# Reading an antibody interface with a DUF4258 protein

The target is a DUF4258 domain-containing protein from Planctomycetales: MQVIWNYEPGENVAHIEEHGLTVEDVEFVLENYESEGISHSSHRPCVFGYTPDQVYIIVVYDPIDENTVYPITAYEVAEP

The starting binder is an antibody Fv: VH: EVQLVESGGGLIQPGGSLRLSCAASGLTVSKYGMSWVRQAPGKGLEWVSVLWNNDNTGYAGSVKGRFTISRDNSKNTLYLQMNSLRAEDTAVYYCARDSIMKGMQVWGQGTTVTVSS VL: DIQMTQSPSSLSASVGDRVTITCRASQSVRFLLNWYQQKPGKAPKLLIYAAKTLQSGVPSRFSGSGSGTDFTLTISSLQPEDFATYYCQQSYNFLGPTFGPGTKVDIK

Predicted structure:
Amino acid sequence: MQVIWNYEPGENVAHIEEHGLTVEDVEFVLENYESEGISHSSHRPCVFGYTPDQVYIIVVYDPIDENTVYPITAYEVAEP
Amino acid sequence: EVQLVESGGGLIQPGGSLRLSCAASGLTVSKYGMSWVRQAPGKGLEWVSVLWNNDNTGYAGSVKGRFTISRDNSKNTLYLQMNSLRAEDTAVYYCARDSIMKGMQVWGQGTTVTVSS
Amino acid sequence: DIQMTQSPSSLSASVGDRVTITCRASQSVRFLLNWYQQKPGKAPKLLIYAAKTLQSGVPSRFSGSGSGTDFTLTISSLQPEDFATYYCQQSYNFLGPTFGPGTKVDIK
């Protein structure tokens, strides 16, 4: 699976880093998620899982093609 | 082996209620989207409802307000509570494991609901 | 709701024929279009997802194409086991994935 990152200010890397996460954290969860969901606010797909440091996060993303996603945002959430 | 098994179908009068069950083995119902799809006799497939892990749900307009999708993670089972049943709800009801990008890859065998007076 | 249509509603064909079935969505569903095969008395079976990707175990005589609103399922050389009904389905709306009405492929 390919993940699209935009490093310009105000783009998705900046959004991830505002929440104390790295691109590596998000990529790990996209590959090793606990569950799939649909974001209540945006109706976009999301995944839930643990970072390598055991932080439980949501990753909200846009499917680009059958093997490519664009992470929109990610942040820590309460464990189920 | 991945398997979905529906149960709870039967004969019911209009206005009645039934709860369908979909027991999963070899997959975890909370990890994926789970859908109900029905097929009236001699007709095509009609999507009914979907449930995602974060309790986000969708319903077809024809069943909204009458049907409720839910799951019990401890039993690894999906449910469809059907209230105020009508003759047009007569169908074979399938459960299916849904996904964001890869379609409904796993289907049950179906359970038959017949609504007639 | 995103409305799906299929053409033709039914067709008759012989073993070895090339069969083409079309699907149209009422609005763009991008690449999120799936195809299913169903035989009488059986559950549907996924053939193709993401418009063109073959599901594991599906014969290579099946192929999908298209994007946006117009999609095609092709069977390059019809086999006896391919006489069935075929459904397209959009999954662009994750809270309302709708099916086409189906195309029945019968023996001629």

The site consists mostly of target strands. The binder's heavy chain (HC) lies along target Y33 to H40, while its light chain (LC) meets target D62 to E66, and both reach target I38 and P45. Binder residues carry an HC or LC label and are numbered sequentially along each chain. All structures and outcomes here are computed predictions that no experiment has verified.

## Design 1

Problem: I'm tempted to drop LC S91G. Would I miss a better predicted binder?

Solution: Yes, predicted binding improves, and this becomes the running best. Neither residue at this CDR-L3 position makes steady contact with the target, so the contacts leave the gain unexplained.

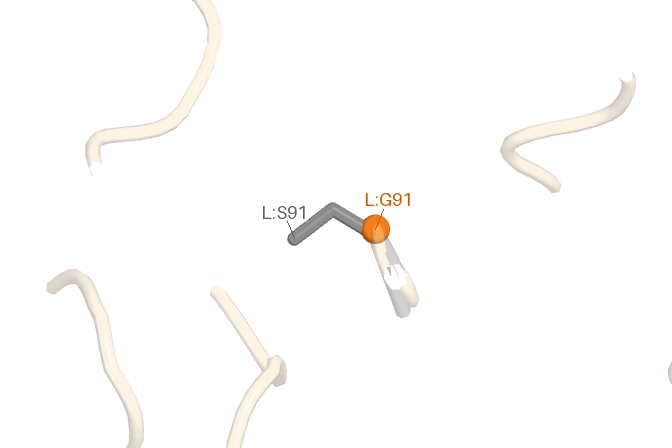
LC S91G, old side chain in gray and new in orange, with no target residue (blue in other close-ups) near enough to draw. Dashes in these pictures mark polar contacts in a single prediction; the discussion ignores those that don't recur across predictions.

## Design 2

Problem: A colleague expects HC D55G with HC I100V to weaken binding. Does the prediction agree?

Solution: Yes, predicted binding falls sharply, and no reliable pose emerges. Previously, HC D55 grazes target H40, and HC I100 rests against target P45 and Y61. Because the swaps come together, neither can be blamed alone.

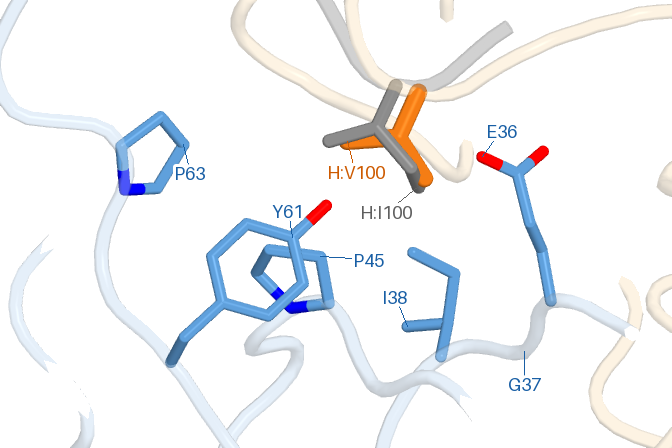
HC I100V with target E36, G37, I38, P45, Y61 and P63.

## Design 3

Problem: Would HC W52E be expected to bind more weakly or more strongly than the running best?

Solution: Far more weakly, by prediction. The tryptophan in CDR-H2 covers target E36, G37 and I38, whereas the glutamate design has no dependable pose. Glutamate probably gives up a broad packing surface and brings a like charge near target E36.

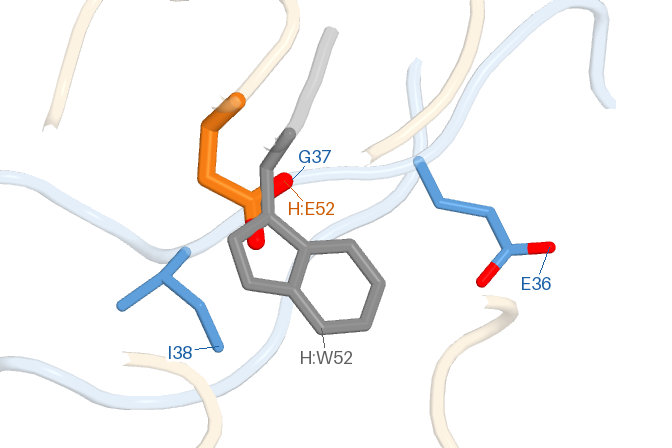
HC W52E with target E36, G37 and I38.

## Design 4

Problem: In what direction, if any, would LC F31S move predicted binding?

Solution: Steeply downward. The phenylalanine in CDR-L1 lies against target P63, I64 and D65. With serine, the binder cannot be placed with confidence, plausibly because a small polar group cannot cover that patch.

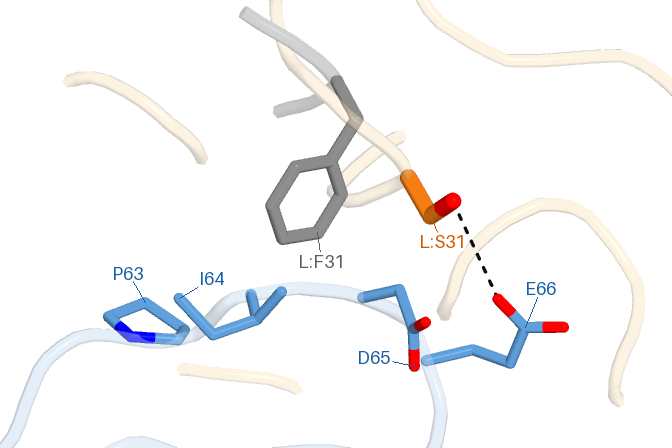
LC F31S with target P63, I64, D65 and E66.

## Design 5

Problem: Do HC D55N and LC R30E together make a weaker predicted binder?

Solution: Yes, far weaker, with no trustworthy pose. LC R30 forms a salt bridge with target D62 and a hydrogen bond to the backbone of target P63. Glutamate would likely repel the first and cannot donate to the second. The HC D55 swap, beside target H40, may also contribute.

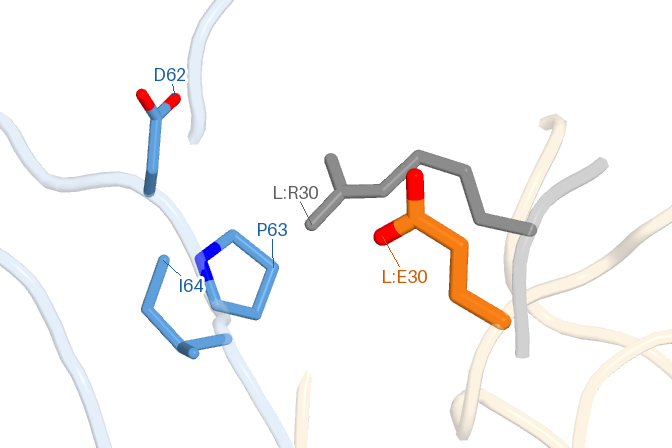
LC R30E with target D62, P63 and I64.

## Design 6

Problem: Would leaving out HC Y32L mean missing a better predicted binder?

Solution: No, predicted binding declines. The tyrosine only brushes target E36, and leucine makes no lasting contact. HC K31 shifts from target Y33 to S35, and HC I100 loses target Y61. These shifts need not be the cause; an aromatic ring here may help support the binder's loops.

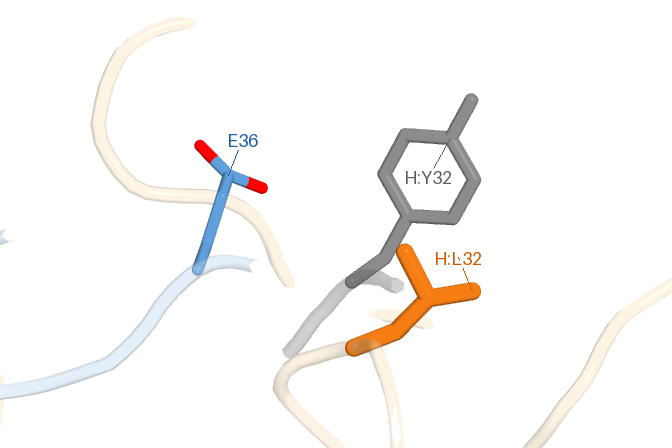
HC Y32L with target E36.

## Design 7

Problem: Is HC K31N predicted to bind more poorly, as my colleague thinks?

Solution: No, predicted binding is comparable, and the running best stays. Asparagine leans on target S35 instead of Y33 and keeps the backbone hydrogen bond with target E36, which may explain the tolerance. HC N53 loses its backbone bond to target E36, and HC I100 leaves target Y61, at no evident net cost.

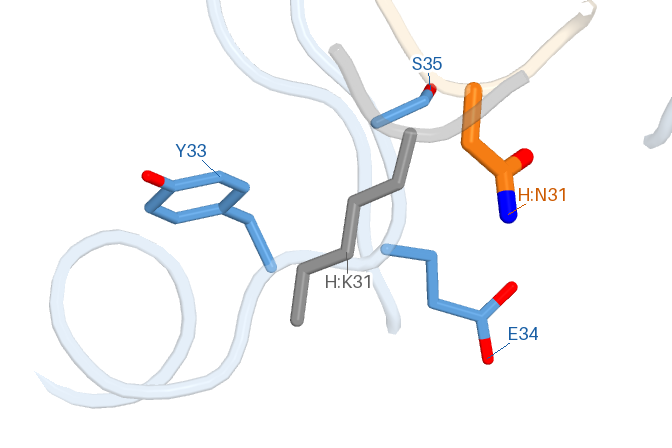
HC K31N with target Y33, E34 and S35.

## Design 8

Problem: Would HC I100V with LC F94Y be expected to bind more weakly or more strongly?

Solution: More strongly, in the model, and both swaps are carried forward. Valine still meets target P45 and Y61, and tyrosine still meets target I38 and P45. These unchanged contacts do not explain the gain, and neither swap earns sole credit. Valine's acceptance here does cast suspicion on HC D55G in design 2.

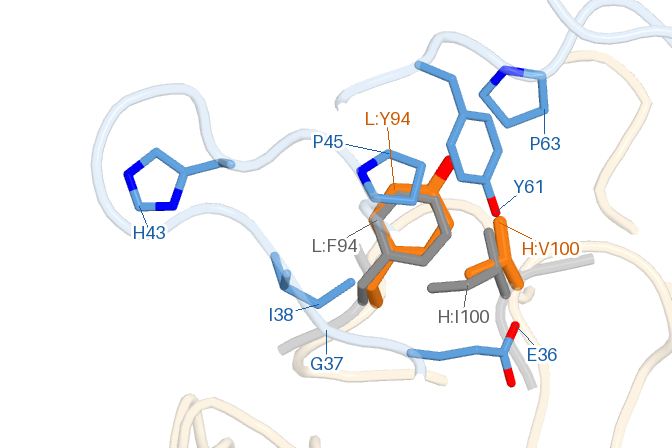
HC I100V and LC F94Y with target residues including I38, P45 and Y61.

## Design 9

Problem: Which way, if any, would LC L95Y shift predicted binding?

Solution: Downward. Leucine only skims target I38 in the running best. Tyrosine presses against target I38 and H43 and hydrogen-bonds to the latter, while HC N56 gains a bond to target H40. The added contacts do not account for the decline, though fitting the larger ring might strain the loop.

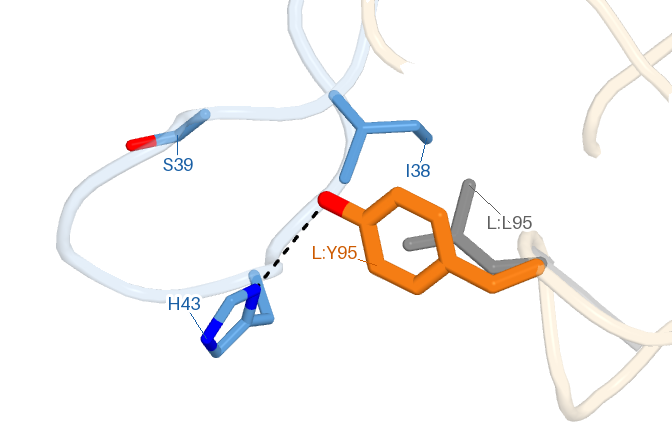
LC L95Y with target I38, S39 and H43.

## Design 10

Problem: Does HC N53G weaken predicted binding?

Solution: No, predicted binding strengthens, and the swap joins the running best. Glycine gives up asparagine's packing and hydrogen bond with target S35 but keeps the backbone bond with target E36. Its conformational freedom may let CDR-H2 settle more comfortably along the strand.

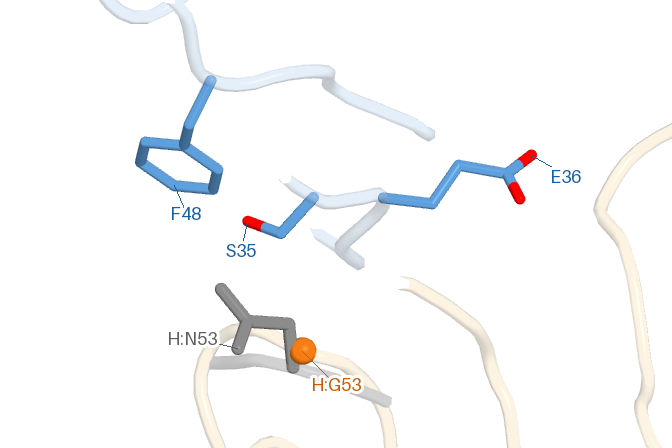
HC N53G with target S35, E36 and F48.

## Design 11

Problem: If I skip HC N56E with HC T57P, do I lose a better predicted binder?

Solution: No, predicted binding is about the same, and neither swap is kept. Glutamate preserves packing against target I38 and H40, trading a hydrogen bond to the I38 backbone for one to H40, perhaps an even exchange. Neither residue at HC 57 steadily touches the target, and LC L95 gains contact with target H43.

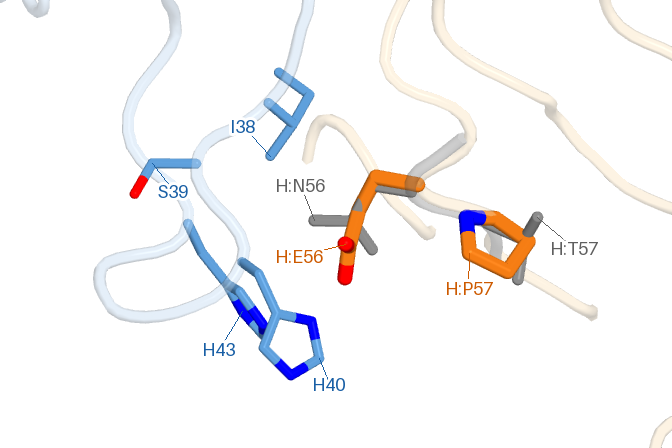
HC N56E and HC T57P with target I38, S39, H40 and H43.

## Design 12

Problem: My colleague expects poorer binding from HC Y32H with HC N56E. Is that the prediction?

Solution: No, computed binding is comparable, so the running best stands. Glutamate again bonds to target H40, and LC L95 again reaches target H43. Histidine loses tyrosine's faint contact with target E36, but its ring may preserve support that leucine cannot.

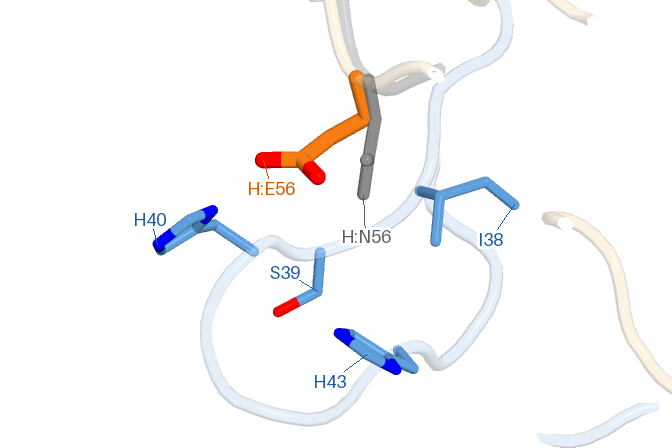
HC N56E with target I38, S39, H40 and H43.

## Design 13

Problem: Would HC W52H with HC M101A give weaker or stronger predicted binding?

Solution: Much weaker. Histidine retains target G37 and I38 but loses E36, and alanine loses methionine's contacts with target P63 and E66. HC V100 also leaves target Y61, although HC Y32 settles against target E36. Shrinking both side chains probably removes too much packing, with each swap's share unknown.

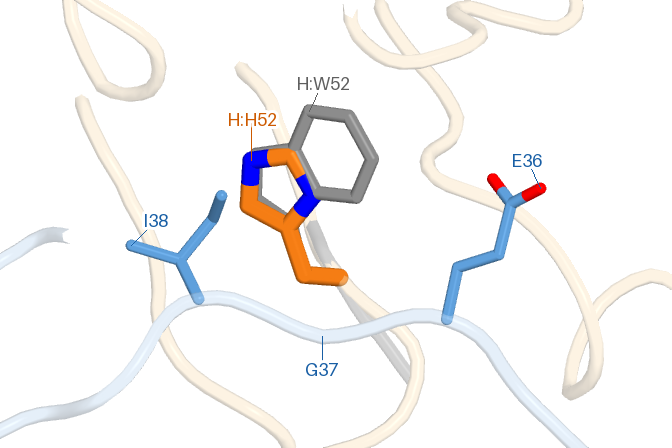
HC W52H with target E36, G37 and I38.

## Design 14

Problem: How, if at all, would LC F31R move predicted binding?

Solution: Downward. Arginine fails to replace phenylalanine's packing against target P63, I64 and D65, and neighbouring LC R30 loses its salt bridge with target D62. Together with the serine result, this suggests that the patch prefers a nonpolar ring despite its acidic residues.

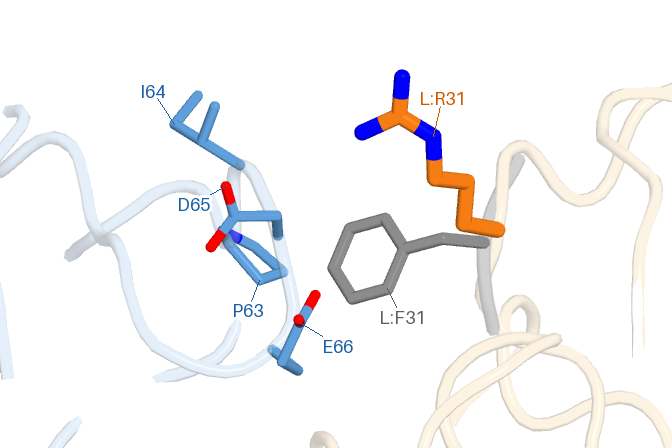
LC F31R with target P63, I64, D65 and E66.

## Design 15

Problem: Does HC S30A make a weaker predicted binder?

Solution: No, predicted binding is essentially unchanged, and the swap is not kept. Both residues just graze target S35, so the serine hydroxyl probably contributes little.

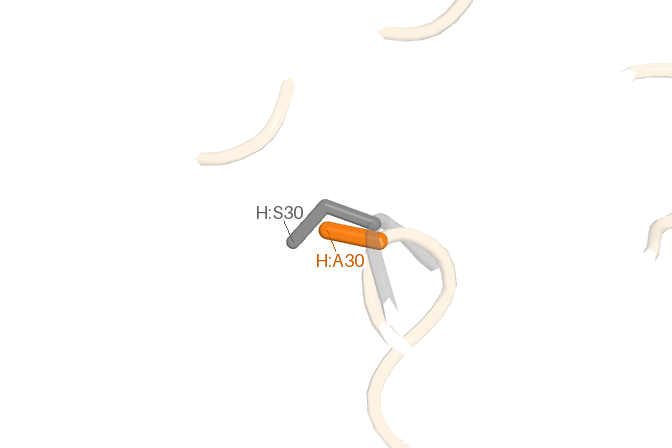
HC S30A, with no target residue near enough to draw.

## What this target wants

Design 10 is the overall best, carrying LC S91G, LC F94Y, HC I100V and HC N53G, and it is predicted to bind far better than the start.

Its sequence is: VH: EVQLVESGGGLIQPGGSLRLSCAASGLTVSKYGMSWVRQAPGKGLEWVSVLWGNDNTGYAGSVKGRFTISRDNSKNTLYLQMNSLRAEDTAVYYCARDSVMKGMQVWGQGTTVTVSS VL: DIQMTQSPSSLSASVGDRVTITCRASQSVRFLLNWYQQKPGKAPKLLIYAAKTLQSGVPSRFSGSGSGTDFTLTISSLQPEDFATYYCQQGYNYLGPTFGPGTKVDIK

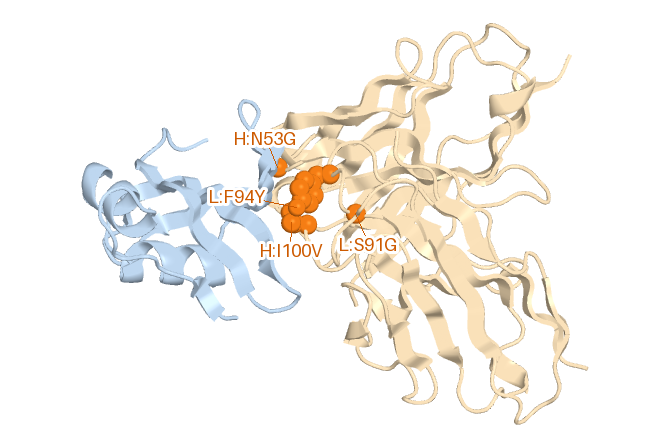
The final complex, with the target pale blue, the binder pale orange and side chains that differ from the start as orange spheres.

The predictions favor aromatic packing at HC W52, over target E36 to I38, and at LC F31, over target P63 to D65. Backbone hydrogen bonds from HC K31 and HC G53 hold target E36, while polar HC N54 and HC N56 bond to the backbone of target I38.

They also favor glycine at HC 53 and LC 91, and the pairing of HC V100 with LC Y94 around target P45. Positive LC R30, long nonpolar HC M101 and acidic HC D55 look worth keeping, though that evidence comes from paired swaps.

HC 30, 31 and 56 appear tolerant of the swaps tried. The predictions argue against small or charged replacements for the key aromatics, leucine at HC 32 and tyrosine at LC 95, where added contacts accompany weaker modelled binding.